The target is the bacterial ribonuclease P protein component.

Target sequence: MERLQSHRDFVTVLKRRRKAGGKDIVVHYLVPDDHHDDDDRTVHRRLGLAVSKSVGHAVTRNTVKRRFRVLARAHEDLLPAHCDIVLRAKPSAATASFASLDQQIAKAFATVAHKVAEA

Starting binder sequence: PSAREQAQRLVDDMDAWMDSVPEDEGSERAYAARVKMYFRRLAALGFEGSEDPDDPFALNDEDD

Co-folded model of the target and the binder:
Amino acid sequence: MERLQSHRDFVTVLKRRRKAGGKDIVVHYLVPDDHHDDDDRTVHRRLGLAVSKSVGHAVTRNTVKRRFRVLARAHEDLLPAHCDIVLRAKPSAATASFASLDQQIAKAFATVAHKVAEA
Amino acid sequence: PSAREQAQRLVDDMDAWMDSVPEDEGSERAYAARVKMYFRRLAALGFEGSEDPDDPFALNDEDD
């Protein structure tokens, strides 16, 4: 899973208002428009994290970011082959257990795949 | 307040705003315009890419 390259990439995902949420997280998503012709041969998924100071101090934010990176990679295969994702922490993510975040991220990614299939 | 503090305030405001918007249906155009406004203000403060470890929209790992 690659990373979003700029704030413009964040804007592109967030402005679409497409999301799947959990108790402590929100997953914003976008399927880029021009991948119809190429999607049989490649996987191209990008991840951005949004963990504001409302989550806590720098150590707490870094812990949440690390957990999000690990868990997003662990469940990457639930997502469409071509998508951009912003995984956003609600303030309550600071006190969520790793197991709870694991379940929420897996469920949210599956929901993204379902919503993309319905479009 | 420093540029970093102002940027953090903008991101906190944006975060609270996104949580306050019903999941449905207001104007998608108006929503998109507001998202663009927040990021335009971040760029004006000098935050155009998220390599800063204090940037709330982290593009990075910690490489330490």

All structures described here are computed models, and every effect on binding is a prediction that has not been tested by experiment.

## Variant 1: Pro53Tyr

Pro53Tyr, in the binder's long C-terminal loop, leaves predicted binding essentially unchanged. The proline only grazes target Arg3, and the tyrosine does the same. The larger ring finds no new surface to rest against, and the starting design remains the parent sequence.

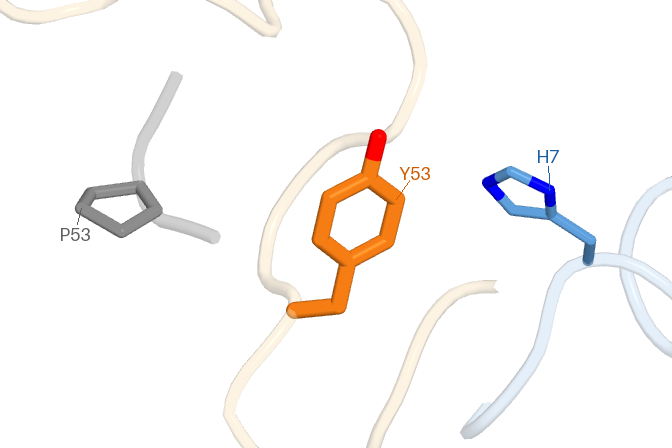
Pro53Tyr near target His7, with the old binder superimposed on the new pose, the old side chain in gray, the new one in orange and the target residue in blue. Only one of the repeated predictions is pictured each time, with dashes for its possible hydrogen bonds; some don't hold up in repeat predictions, and the text doesn't count them.

## Variant 2: Asp15Asn

Asp15Asn, in the binder's first helix, is predicted to improve binding greatly. The aspartate forms a salt bridge with target Arg88, whereas the similarly sized but neutral asparagine packs against that arginine. Elsewhere, binder Met18 gains packing against target His28, binder Glu28 pairs with target Arg17, and binder Pro53 settles against target Arg3.

Giving up a salt bridge may therefore pay off when it allows a better fit across the interface. This variant becomes the parent sequence.

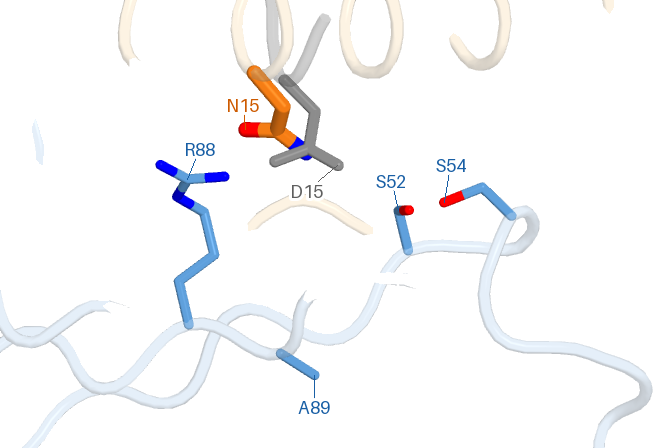
Asp15Asn with target Ser52, Ser54, Arg88 and Ala89.

## Variant 3: Phe39Ile

Predicted binding is weaker with Phe39Ile, in the binder's second helix. The phenylalanine ring spans a largely hydrophobic patch formed by target His7, Phe10, Val11 and Leu14, while the shorter, branched isoleucine reaches only Val11. Hydrophobicity alone appears insufficient without the reach of the ring, and the phenylalanine stays.

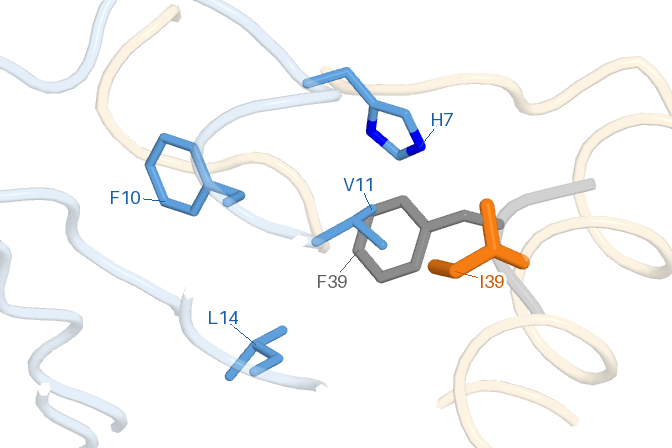
Phe39Ile with target His7, Phe10, Val11 and Leu14.

## Variant 4: Met18Leu

Met18Leu, in the first helix, is predicted to impair binding severely. Leucine retains the backbone hydrogen bond to target Lys19 and the packing against target Arg88, but misses target His28. The other contacts gained with Asp15Asn also disappear. Methionine's flexible, unbranched chain probably fits against the target's strands in a way that leucine cannot, and it is retained.

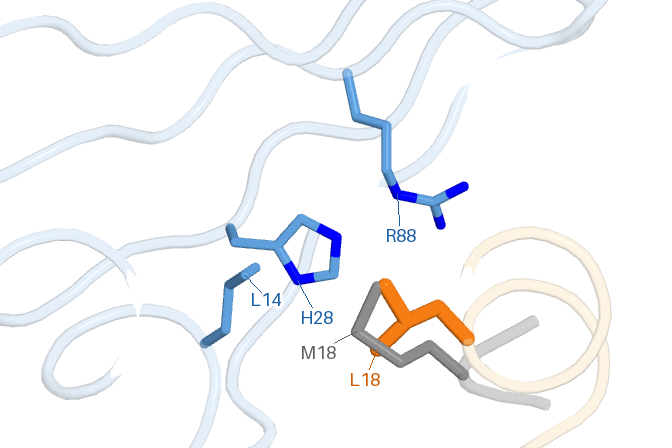
Met18Leu with target Leu14, His28 and Arg88.

## Variant 5: Asp12Glu

Asp12Glu makes little difference to predicted binding. In the parent sequence, this first-helix aspartate only brushes target Ser52 and Ser54, and the glutamate brushes Ser54 alone. Lengthening a marginal side chain while keeping its charge seems to matter little, and the mutation is not adopted.

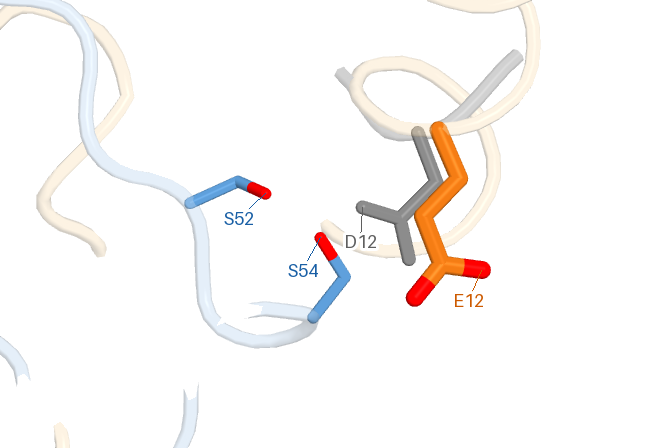
Asp12Glu beside target Ser52 and Ser54.

## Variant 6: Gln8Ser/Asp55Glu

With Gln8Ser/Asp55Glu, predicted binding stays about the same. In the first helix, the short serine gives up most of the glutamine's contact with target Lys53. In the C-terminal loop, glutamate preserves the aspartate's packing and salt bridge with target Lys65, suggesting that either acid can serve there. Neither mutation is carried forward.

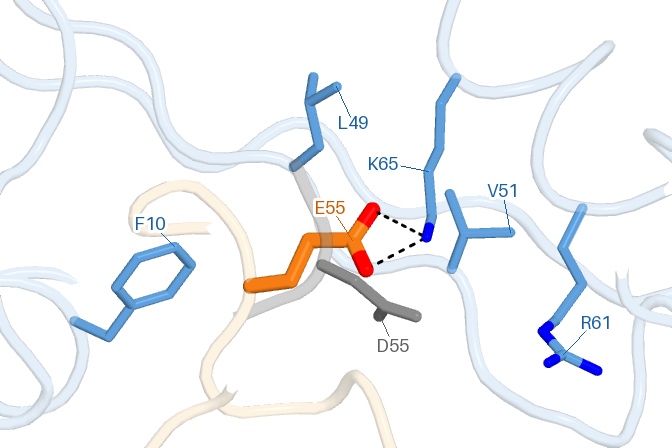
Asp55Glu with target Phe10, Leu49, Val51, Arg61 and Lys65.

## Variant 7: Pro53Tyr

Pro53Tyr, now made in the parent sequence containing Asn15, is predicted to improve binding. The proline rests against target Arg3, whereas the tyrosine lies against target Gln5 and Ser6. Binder Phe57 also gains contact with target Ser52, and binder Glu62 forms a backbone hydrogen bond to target Lys53.

The same mutation is neutral in the starting design, so Asp15Asn may position the loop where the ring can be useful. This variant becomes the parent sequence.

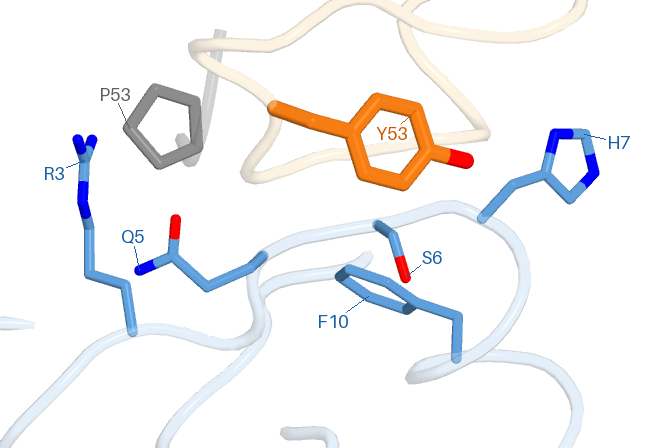
Pro53Tyr with target Arg3, Gln5, Ser6, His7 and Phe10.

## Variant 8: Ser27Asp

Ser27Asp, in the loop between the binder's helices, has no appreciable effect on predicted binding. Both side chains make only glancing contact with target Arg17. An acid near an arginine needs suitable geometry to form a salt bridge, and none appears here. The serine stays.

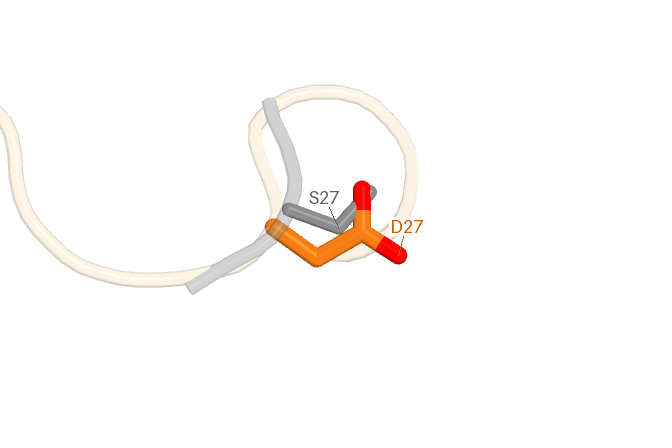
Ser27Asp, with no target residue close enough to be drawn.

## Variant 9: Tyr31Gly

Predicted binding is much weaker with Tyr31Gly. The tyrosine projects from the second helix to pack against target Lys15 and Arg17. The variant cannot be placed reliably on the target, so its contacts are unknown. Glycine removes the ring and tends to destabilize helices, either of which could explain the loss. The mutation is discarded.

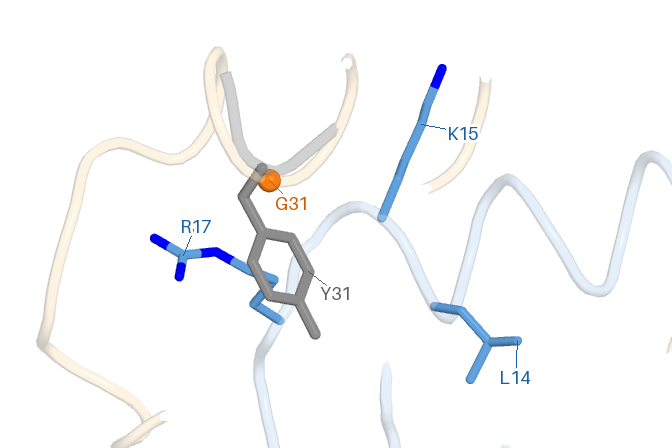
Tyr31Gly with target Leu14, Lys15 and Arg17.

## Variant 10: Glu48Arg/Tyr53Asp

Glu48Arg/Tyr53Asp, a pair in the C-terminal loop, is predicted to improve binding. Binder position 48 keeps its backbone hydrogen bond to target His7. Binder Asp53 loses the tyrosine's packing against target Gln5 and Ser6, merely skimming Gln5. Farther along, binder Asp64 gains contact with target His57, while binder Glu62 loses its hydrogen bond to target Lys53.

These contacts do not readily explain the gain, and neither mutation can be credited separately. Both enter the parent sequence.

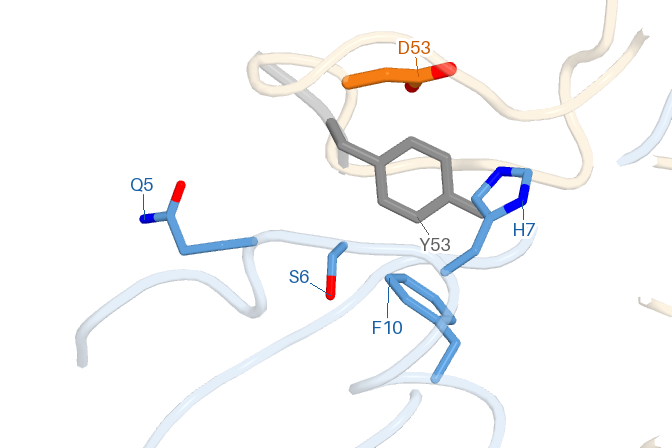
Tyr53Asp with target Gln5, Ser6, His7 and Phe10.

## Variant 11: Asp52Leu

Asp52Leu sharply weakens predicted binding. The aspartate only grazes target Arg3, and the variant has no dependable modeled position, so direct contacts do not account for the effect. The acid may help shape the binder's loop or attract this positively charged target from a distance. It is retained.

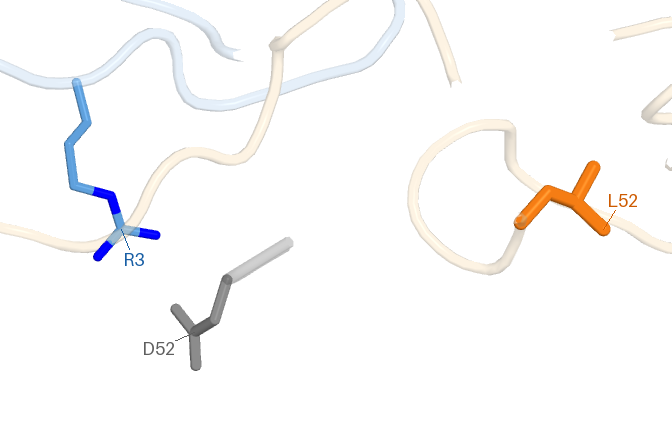
Asp52Leu near target Arg3, with the variant superimposed on the earlier design's pose.

## Variant 12: Phe39Tyr

Phe39Tyr is predicted to impair binding greatly. The ring still covers target His7, Phe10, Val11 and Leu14, but binder Arg48 loses its backbone hydrogen bond to target His7, and binder Asp55 no longer packs against target Lys65. The added hydroxyl may be hard to accommodate without displacing the loop. Together with Phe39Ile, this suggests a preference for a nonpolar aromatic ring, and phenylalanine remains.

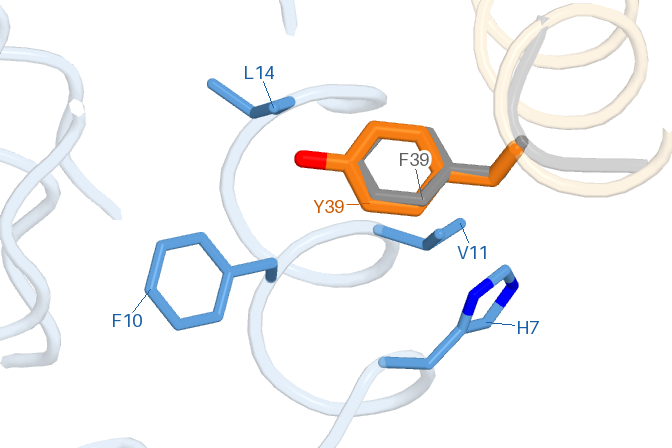
Phe39Tyr with target His7, Phe10, Val11 and Leu14.

## Variant 13: Glu23Lys

Predicted binding is far weaker after Glu23Lys, a charge reversal in the loop between the helices. The glutamate forms a salt bridge with target Lys115 and backbone-mediated hydrogen bonds with target Arg17 and Lys19. The lysine keeps only a faint contact with Arg17, and salt bridges from binder Glu28 and Asp55 are also lost. Repulsion from this basic patch is a likely cause, and the glutamate stays.

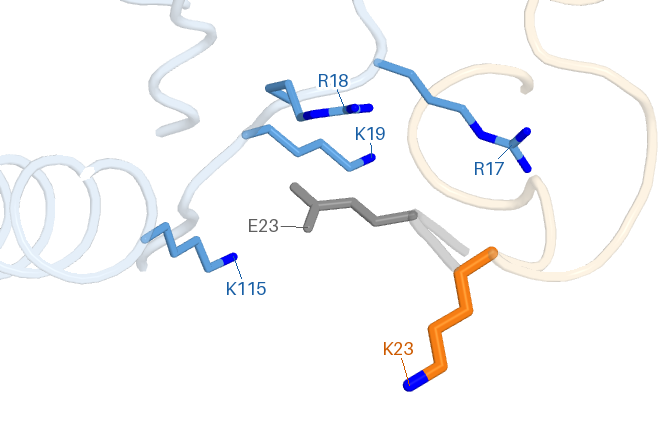
Glu23Lys with target Arg17, Arg18, Lys19 and Lys115.

## Variant 14: Ala32Leu/Asp63Asn

Ala32Leu/Asp63Asn is predicted to impair binding severely. In the parent sequence, Ala32 in the second helix sits against target Lys15, and Asp63 near the binder's C terminus forms salt bridges with target Lys53 and Arg61. The variant yields no trustworthy arrangement on the target. Leucine could crowd the helix contact and asparagine removes a charge, but their effects cannot be separated. Neither is kept.

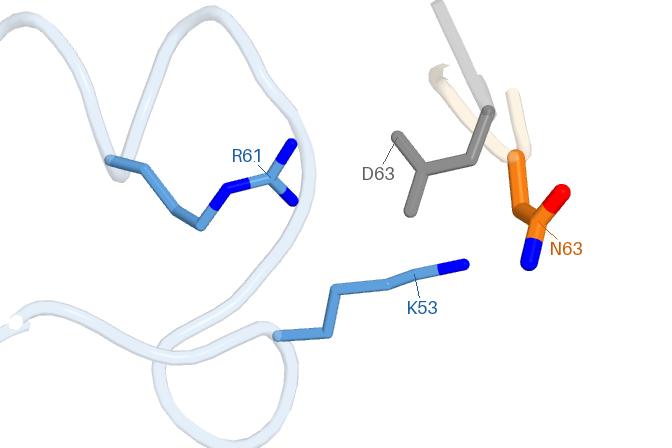
Asp63Asn with target Lys53 and Arg61, the variant superimposed on the earlier design's pose.

## Variant 15: Asn15His/Glu51Pro

With Asn15His/Glu51Pro, predicted binding is much weaker. Histidine still packs against target Arg88, but nearby binder Met18 leaves target His28 and Arg88 for target Leu14. Binder position 51 scarcely reaches target Gln5 with either side chain. The bulkier histidine may disturb the fit of the first helix, or proline may constrain the loop while removing an acid. The parent sequence is unchanged.

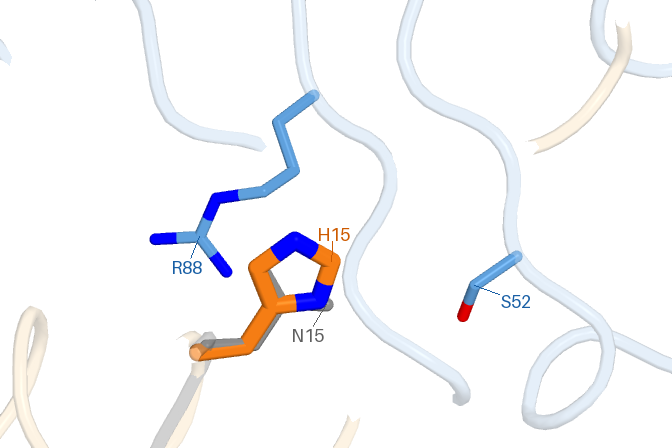
Asn15His beside target Ser52 and Arg88.

## Variant 16: Phe47Trp

Phe47Trp, in the C-terminal loop, greatly weakens predicted binding. Tryptophan packs against target His7, which the phenylalanine hardly reaches, but binder Asp63 loses its salt bridge with target Lys53. The larger ring may gain its local contact at the expense of the loop's overall fit. The mutation is discarded.

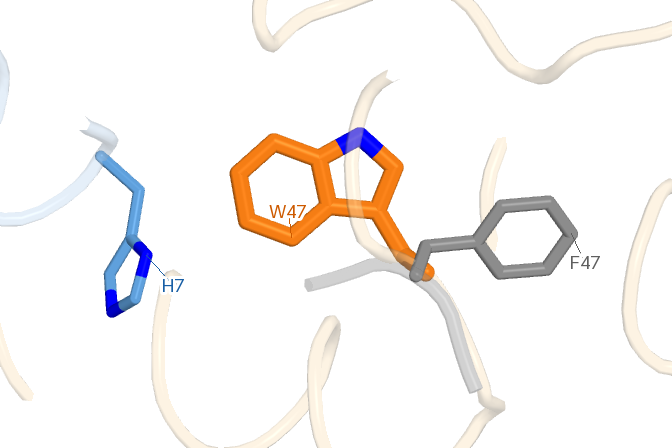
Phe47Trp beside target His7.

## Variant 17: Ser27Asp/Arg48Asn

Ser27Asp/Arg48Asn is predicted to impair binding. Binder position 27 remains at the fringe of target Arg17, while position 48 loses its backbone hydrogen bond to target His7. The binder shifts, gaining some loop contacts but losing others, including the salt bridge from its Asp54 to target Arg69. Because Ser27Asp alone is neutral in an earlier parent sequence, Arg48Asn is the likelier cause, though it is not tested alone. Neither is kept.

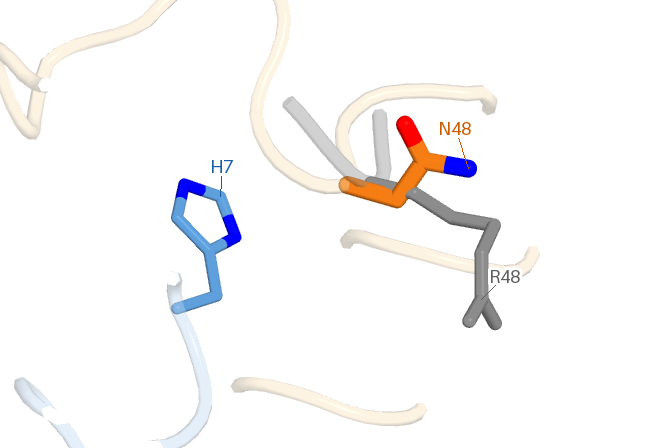
Arg48Asn beside target His7.

## Variant 18: Asp63Glu

Predicted binding is weaker with Asp63Glu. The aspartate pairs with both target Lys53 and Arg61, whereas the glutamate loses these salt bridges and only brushes Lys53. The charge is the same, so the extra methylene group probably moves the carboxylate out of position. The aspartate stays.

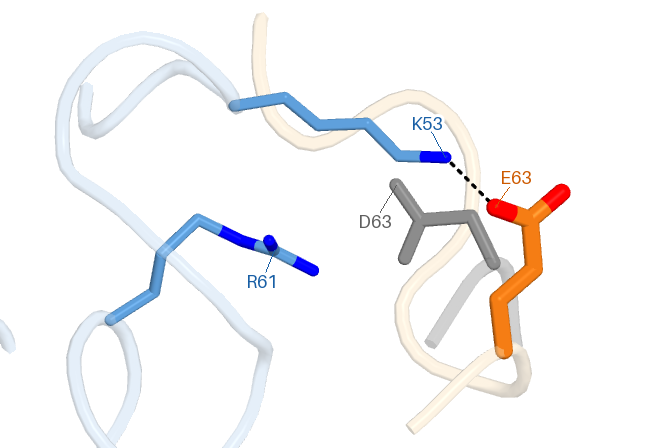
Asp63Glu with target Lys53 and Arg61.

## Variant 19: Val11Asn

Val11Asn, in the first helix, is predicted to impair binding greatly. The valine makes only slight contact with target Ser52, and the variant's placement is too uncertain to interpret, so the contacts leave this result unexplained. A polar side chain here might disrupt the binder's own packing or helix stability. The valine is retained.

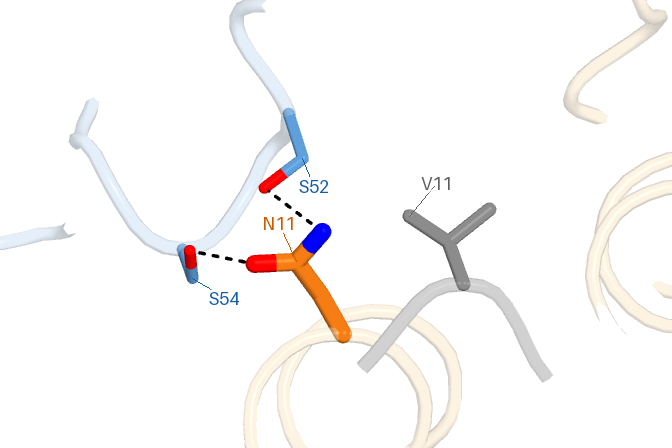
Val11Asn with target Ser52 and Ser54.

## The resulting design

The best design is variant 10, which carries Asp15Asn/Glu48Arg/Pro53Asp relative to the start and has much stronger predicted binding.

Final binder sequence: PSAREQAQRLVDDMNAWMDSVPEDEGSERAYAARVKMYFRRLAALGFRGSEDDDDPFALNDEDD

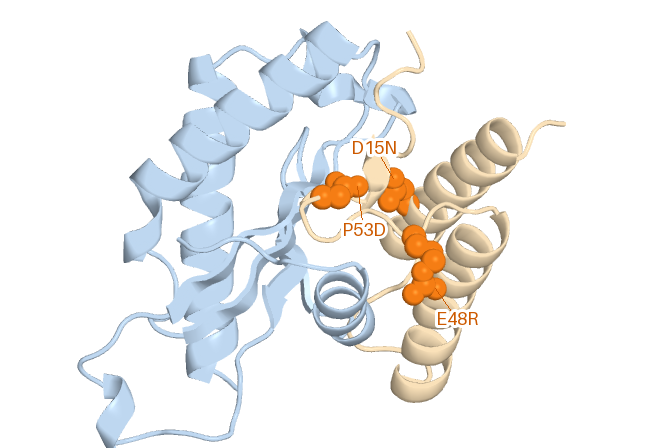
The whole final complex, with the target in pale blue, the binder in pale orange and the side chains that differ from the start as orange spheres.

The predictions favor a binder that combines closely fitted packing with well-placed acids. On the binder's second helix, Phe39 supplies a nonpolar ring for target His7, Phe10, Val11 and Leu14, while Tyr31 lies against target Lys15 and Arg17. On the first helix, the preferred residues are a flexible Met18 against target His28 and Arg88, and a small, neutral Asn15 beside that same arginine.

In the loops, the models favor acids facing the target's basic patches: binder Glu23 near target Lys115, either acid at binder position 55 for target Lys65, and the short binder Asp63 for target Lys53 and Arg61. Binder Arg48 and Asp53 are favored as a pair.

The predictions argue against reversing the charge at binder position 23, removing the ring at 31, enlarging the ring at 47, or assuming that conservative replacements are harmless at 18, 39 and 63. They also favor keeping binder Val11 and Asp52, even though these residues make little direct contact with the target.